# Fitting a nanobody to ribosomal protein bL21

The target is bL21, a protein of the large ribosomal subunit, here from Gammaproteobacteria. The sequence shown may cover just one domain of it.

Target sequence: MQAIISSGGKQFKVGKGSKINVEKLNLNVGDKIIFDKVLAIIAENSNVIGKPHIEGASVDGKIIEQYRGEKVTIIKFKRRKHYKKKQGHRQNYTRVEILKIKDK

Starting nanobody (VHH): EVQLVESGGGLVQTGGSLRLSCTASGSDIILDVMGWYRQVPGTQYELVAGISLGGSTNYEDSVKGRFTISRDNAKNTLYLQMNSLKPEDTGMYYCAGVNLQELTVSWGQGTQVTVSS

The two are predicted to dock like this:
Amino acid sequence: MQAIISSGGKQFKVGKGSKINVEKLNLNVGDKIIFDKVLAIIAENSNVIGKPHIEGASVDGKIIEQYRGEKVTIIKFKRRKHYKKKQGHRQNYTRVEILKIKDK
Amino acid sequence: EVQLVESGGGLVQTGGSLRLSCTASGSDIILDVMGWYRQVPGTQYELVAGISLGGSTNYEDSVKGRFTISRDNAKNTLYLQMNSLKPEDTGMYYCAGVNLQELTVSWGQGTQVTVSS
Repeated sequence: MQAIISSGGKQFKVGKGSKINVEKLNLNVGDKIIFDKVLAIIAENSNVIGKPHIEGASVDGKIIEQYRGEKVTIIKFKRRKHYKKKQGHRQNYTRVEILKIKDK
Repeated sequence: EVQLVESGGGLVQTGGSLRLSCTASGSDIILDVMGWYRQVPGTQYELVAGISLGGSTNYEDSVKGRFTISRDNAKNTLYLQMNSLKPEDTGMYYCAGVNLQELTVSWGQGTQVTVSS
């Protein structure tokens, strides 16, 4: 059984034991989480598609890592005009292990 | 981006037949799983039938033996042949599909099926 879930505006295909990196969550390693934005459940004998989400469906996970990624610097270069802002981006994610897919 | 458009709904008497069609359009529109859903307004969506890209099918118990789902992958079209219709089959029928590569879900706007006694 697999599910498509949405977290942080991104979609993930998951099954029991899947490990996914989602947008940072303010939770501790070992904490449990419930993903309630389930877009689809795909199984051999049952395929359910949400509009946009399947009511009553959820996916249980456990936080296994909090990661702070490398900072990515975006530099704009123009002909001697003001550079108003140097933008830095840091890719932070929460690593989650999928424990269970609840189809209802 | 995939767009699904249903057709073939209408008013029919008990015991009658209808054939629904759902055409997918857009670029790169392979839908790995497709299905028909129905709803009476104010109720939850009910799965009617599903079909995989490989042709595996599943049906709700109340429609088994009466409805047949099929797909034409060359035309990106999903069909539902509905026979021996009953008043309880009345509802808005929706086509839905899932792209497993892009992890996207698409729904049509629906087509009304009304079965009179």

The site is mostly beta strand. It offers the hydrophobic target residues I4, F12, L39, A40, I42 and I49, along with polar ones such as N45, N47, K51 and E55. Numbering runs sequentially along each chain and follows no antibody scheme. All structures and outcomes here are computed predictions, not laboratory measurements.

Each design makes one or two swaps in the current lead, which at first is the starting nanobody. Swaps always refer to binder residues.

## The CDR3 and CDR2 loops

Problem: In the binder's CDR3, G97 grazes target I49, while L103 rests against target I4, Q11, F12 and K13. What does G97D/L103F do?

Solution: It is expected to hurt badly, and the nanobody can no longer be placed reliably on the target. A charge beside an isoleucine could be responsible, as could a ring too bulky for the leucine's space.

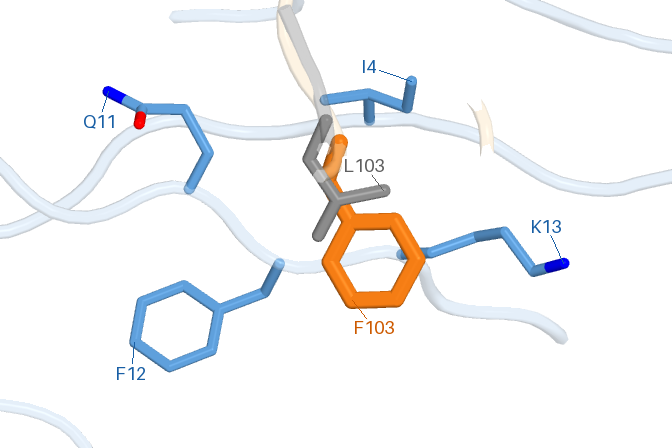
L103F is shown with the old side chain in gray, the new one in orange, and target I4, Q11, F12 and K13 in blue. Here and below, any dashes link polar atoms that lie close in one sampled model; the description keeps to bonds found in a majority of the models.

Problem: In CDR2, binder S52 has no lasting contact with the target, and N58 lies against target N45. How does S52T/N58T fare?

Solution: The pair is expected to help, and this design becomes the current lead. T52 now brushes target N47, and T58 keeps the contact with N45. So small a change in contacts does little to explain the gain. Branched threonines may steady this part of the nanobody, but neither swap can be credited alone.

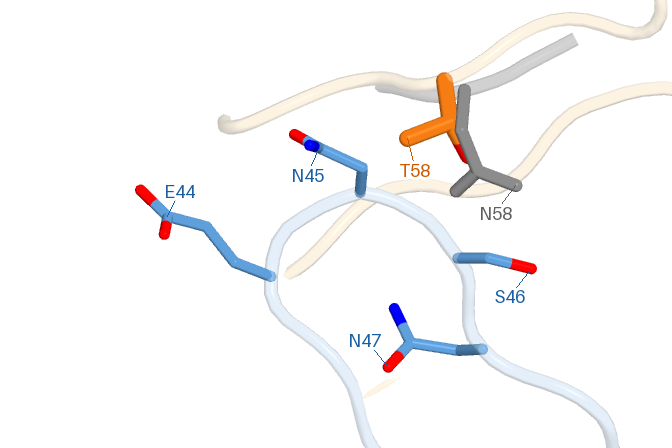
N58T is shown beside target E44, N45, S46 and N47.

Problem: Binder N99 belongs to CDR3 but has no consistent partner on the target. Does N99S matter?

Solution: The swap is expected to make little difference, so it is not kept. S99 just reaches target I4, and binder V98 gains target A40, while binder T58 and L103 lose their packing with target N45 and K13, respectively. These shifts may simply cancel.

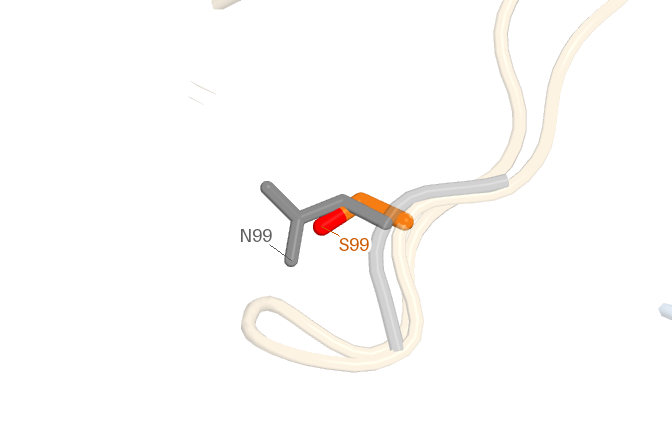
N99S is shown with no target residue near enough to draw.

Problem: Binder A96 sits against target I49, and L103 covers target I4 and Q11 through K13. What comes of A96N/L103F?

Solution: This design is expected to hurt severely, and it yields no dependable model of the complex. Asparagine may be too large and polar beside I49. L103F has now appeared in two poor designs, which casts suspicion on it without isolating its effect.

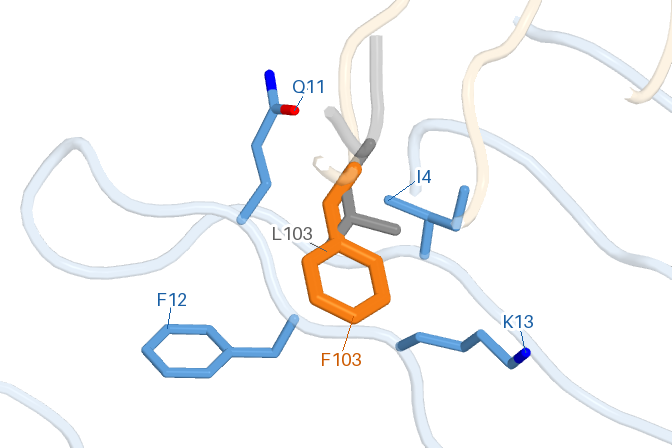
L103F is shown against target I4, Q11, F12 and K13.

## Around target N45 and N47

Problem: V33, in the binder's CDR1, leans on target N47. How does V33S do beside that polar partner?

Solution: Serine is expected to hurt a great deal. S33 still touches N47 and even forms a hydrogen bond to it. Elsewhere, binder L100 gains target I42, and binder T58 loses target N45. The contacts do not readily explain so large a drop. Perhaps valine's bulk supports the interface, and a hydrogen bond that must compete with water is a poor trade.

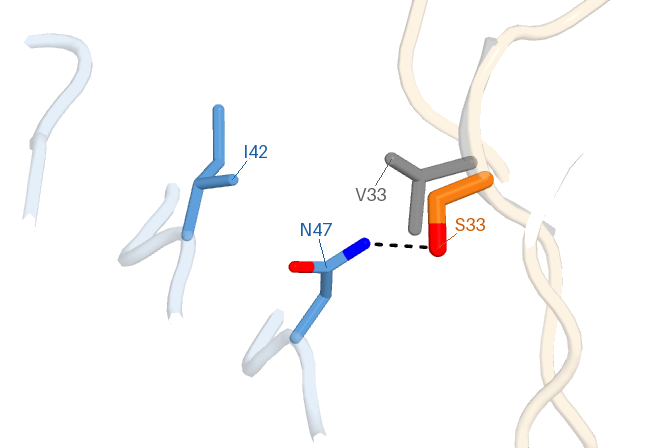
V33S is shown with target I42 and N47.

Problem: Binder T58 meets target N45, while L103 lies over target I4, Q11, F12 and K13. What is the effect of T58V/L103M?

Solution: Although both swaps roughly preserve size, together they are expected to hurt sharply. No trustworthy binding arrangement emerges. The cause could be the missing hydroxyl at position 58, the more flexible and unbranched chain at 103, or both.

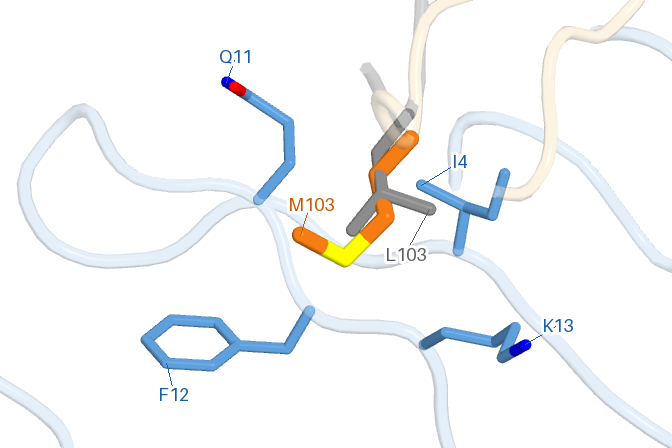
L103M is shown next to target I4, Q11, F12 and K13.

Problem: T58G/A96L removes the side chain touching target N45 and enlarges one touching target I49. Where does that leave the design?

Solution: It falls far behind: the swaps are expected to hurt greatly, and the binder's position becomes uncertain. Leucine may not fit where alanine did, and glycine may loosen the CDR2 backbone.

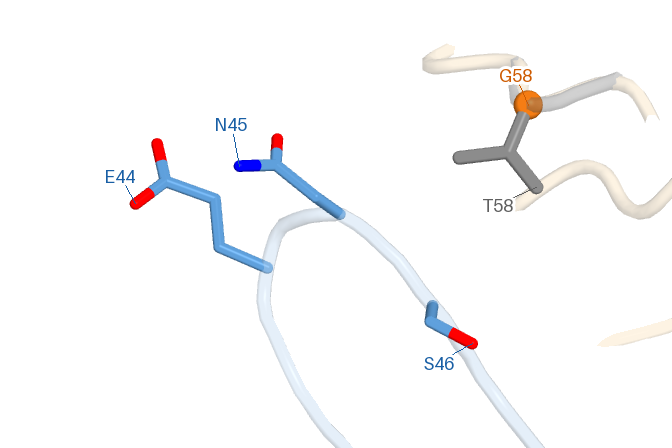
T58G is laid onto the earlier design's pose, near target E44, N45 and S46.

## The strands carrying target I4 and I49

Problem: Binder V98, in CDR3, contacts target I49. What happens when V98L adds a carbon to its side chain?

Solution: Leucine is expected to help, and it joins S52T/N58T in the current lead. L98 keeps I49 and also reaches target I4, A40 and I42, although binder T58 eases away from target N45. The longer side chain probably fills a hydrophobic hollow that valine only partly covers, shielding more nonpolar surface from water.

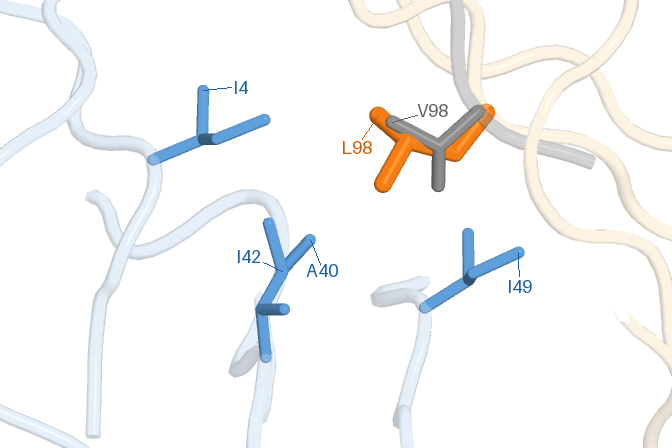
V98L is shown among target I4, A40, I42 and I49.

Problem: Binder T58 now only skims target N45 and S46, and G97 lightly touches target I49. How does T58I/G97E compare?

Solution: It is expected to hurt heavily, leaving no credible placement on the target. Both designs with an acid at position 97 fare poorly, consistent with a cramped, nonpolar spot. Each includes a second swap, however, so the blame is unsettled.

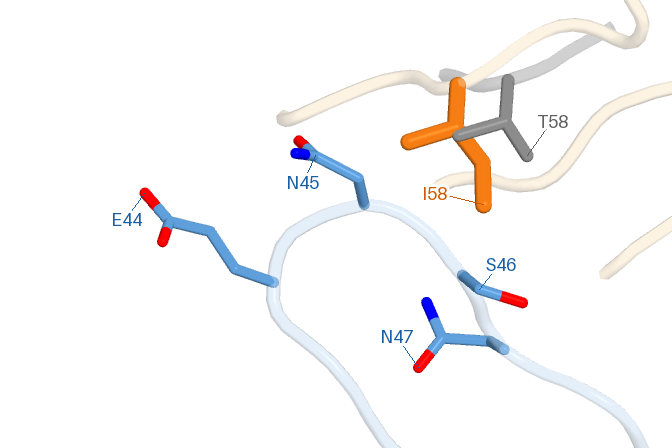
T58I is shown alongside target E44, N45, S46 and N47.

Problem: Binder L98 nestles among target I4, A40, I42 and I49. What does another hydrophobic side chain do there, in L98M?

Solution: Methionine is expected to hurt, so leucine stays. M98 reaches the same target residues, but binder Y37 loses its packing against target I49. A flexible, unbranched chain may fill the hollow less snugly and disturb its neighbors. Having the same partners does not guarantee the same fit.

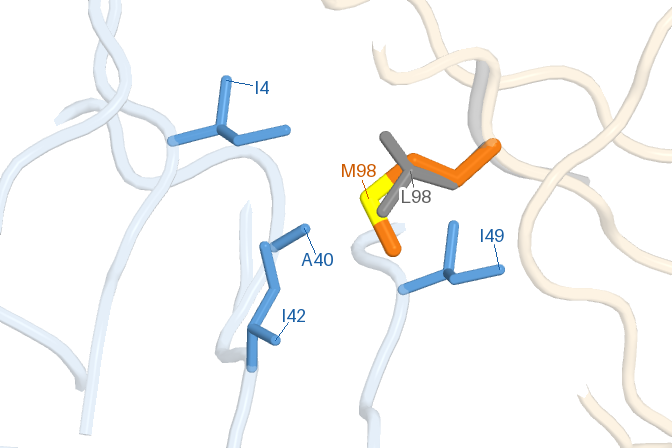
L98M is shown with target I4, A40, I42 and I49.

Problem: With binder T58 brushing target N45 and S46, and A96 set against target I49, what does T58L/A96V bring?

Solution: These swaps are expected to hurt substantially, and the complex cannot be modelled with confidence. Asparagine, leucine and valine at position 96 have all appeared in poor designs. That suggests room for little more than alanine, though none is tested alone.

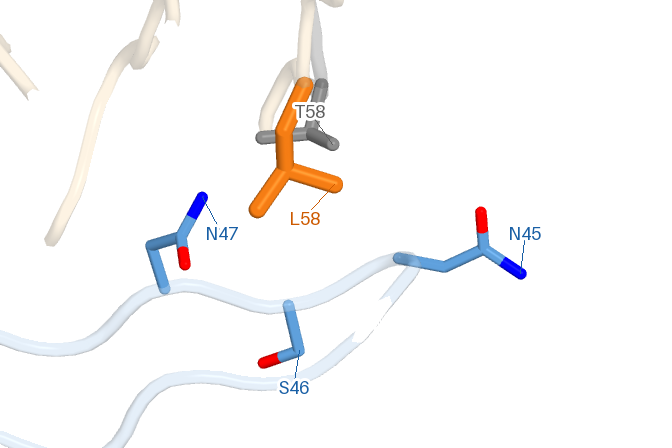
T58L is shown near target N45, S46 and N47.

Problem: Binder L103 touches target I4, Q11, F12 and the positively charged K13. How does the site respond to L103D?

Solution: Aspartate is expected to hurt badly, with no reliable bound structure predicted. This single swap shows that position 103 matters in its own right. Leucine probably covers I4 and the nonpolar parts of nearby residues, and a possible salt bridge to K13 seems not to repay the cost of burying a charge.

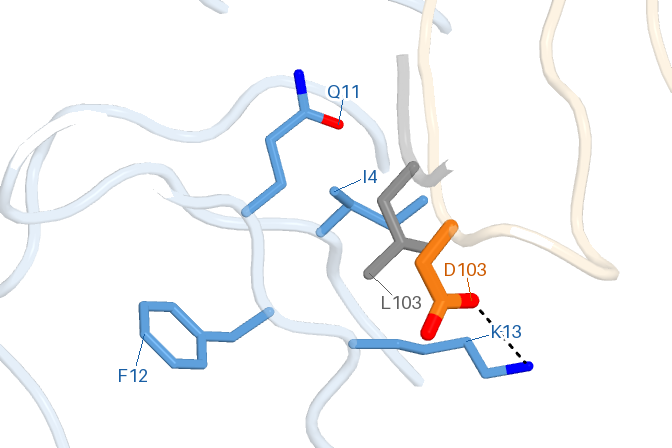
L103D is shown facing target I4, Q11, F12 and K13.

## Around target L39, A40 and I42

Problem: Binder L98 contacts target I4, A40, I42 and I49, while V105 rests on target L39 and I49. What follows from L98P/V105K?

Solution: The combination is expected to hurt severely, and no clear binding mode remains. Proline shortens the side chain's reach and may distort the CDR3 backbone, while lysine brings a charge to a hydrophobic surface. Either could account for the drop.

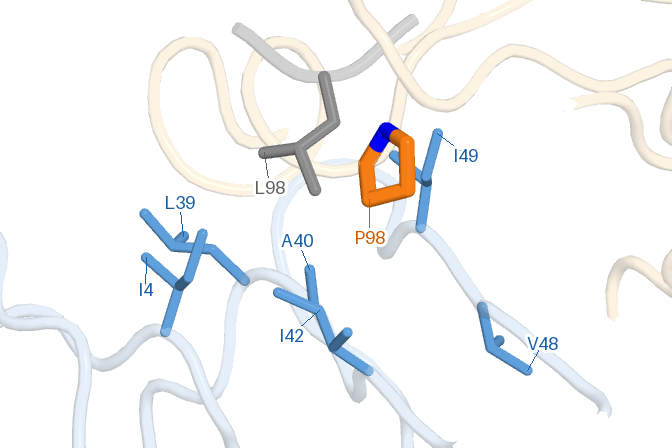
L98P is laid onto the earlier design's pose, with target I4, L39, A40, I42, V48 and I49.

Problem: L98F puts an aromatic ring where leucine meets target I4, A40, I42 and I49. How does it perform?

Solution: On its own, phenylalanine is expected to hurt greatly, and the prediction no longer settles on a convincing complex. The ring is hydrophobic, so size and shape are the likelier trouble. The hollow appears too small for a broad, rigid group.

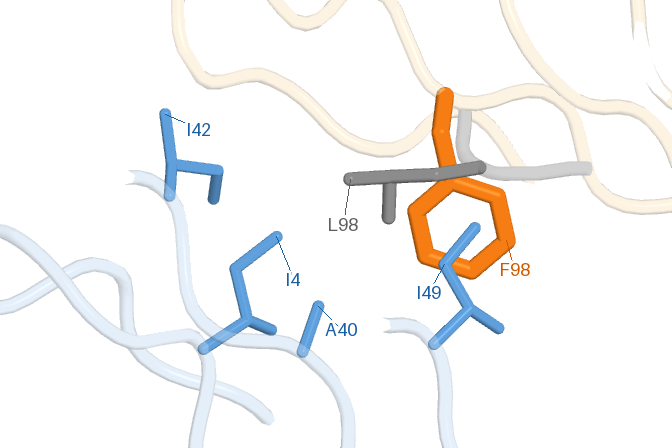
L98F is shown amid target I4, A40, I42 and I49.

Problem: Binder V33 lies against target N47, and L98 against target I4, A40, I42 and I49. What about enlarging both with V33I/L98Y?

Solution: The pair is expected to hurt by a wide margin, leaving the binder's placement in doubt. Given the phenylalanine result, tyrosine is the stronger suspect. The separate effect of V33I remains unknown.

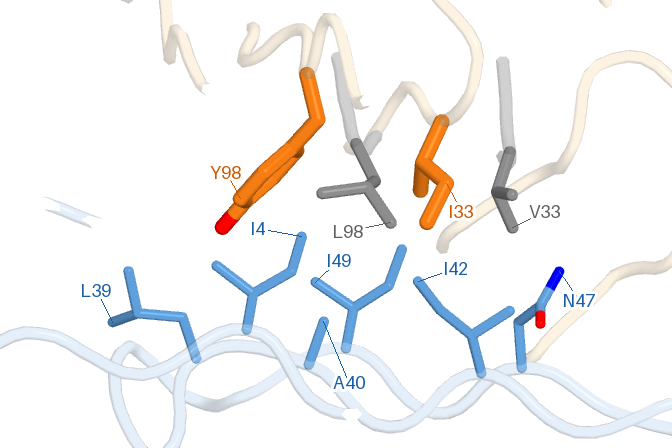
V33I/L98Y is shown with target I4, L39, A40, I42, N47 and I49.

Problem: Binder V105 sits on target L39 and I49. What does the long, charged side chain of V105R do?

Solution: Arginine is expected to hurt, and the current lead stands. R105 hydrogen bonds to the backbone of target L39, G50 and P52, and lies along L39, I49 and P52. Binder T58 and L100 pick up target N45 and I42, respectively, but binder L98 loses target A40. The added bonds may not offset the cost of restraining and partly burying arginine, or the disturbance around L98.

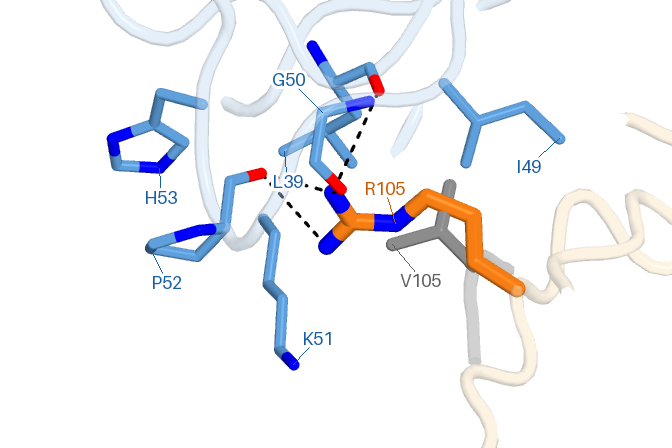
V105R is shown beside target L39, I49, G50, K51, P52 and H53.

## The interface as a whole

The best design overall is S52T/N58T/V98L. Together, these swaps are expected to help greatly relative to the starting nanobody, although confidence in the predicted interface is only moderate.

Final sequence: EVQLVESGGGLVQTGGSLRLSCTASGSDIILDVMGWYRQVPGTQYELVAGITLGGSTTYEDSVKGRFTISRDNAKNTLYLQMNSLKPEDTGMYYCAGLNLQELTVSWGQGTQVTVSS

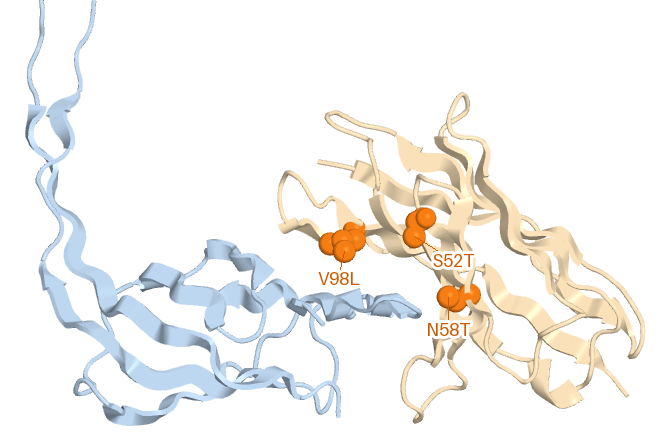
The final complex is shown with the target in pale blue, the binder in pale orange, and side chains that differ from the start as orange spheres.

The predictions favor a binder that surrounds target I49 with closely fitting hydrophobic groups, here from A96, L98 and V105 in CDR3 and Y37 and W107 in the framework. The framework also supplies hydrogen bonds: Y37 to the backbone of target I49, W107 to the backbone of target G50, and Y45 to target K51. Binder Y94 and Q44 add contacts with target K51 and E55.

At binder position 98, the predictions favor leucine, which reaches farther than valine and fares better than methionine or phenylalanine. They also favor keeping leucine at 103 and valine at 33 and 105. Threonines at 52 and 58 are favored as a pair. Keeping A96 and G97 small looks prudent, though that evidence comes only from paired swaps.

The changes to avoid, by these predictions, are aromatic bulk at 98, charge at 103 or 105, and shrinking V33 to serine. On this surface, they favor aliphatic side chains of a matching size over hydrogen bonds gained by replacing them.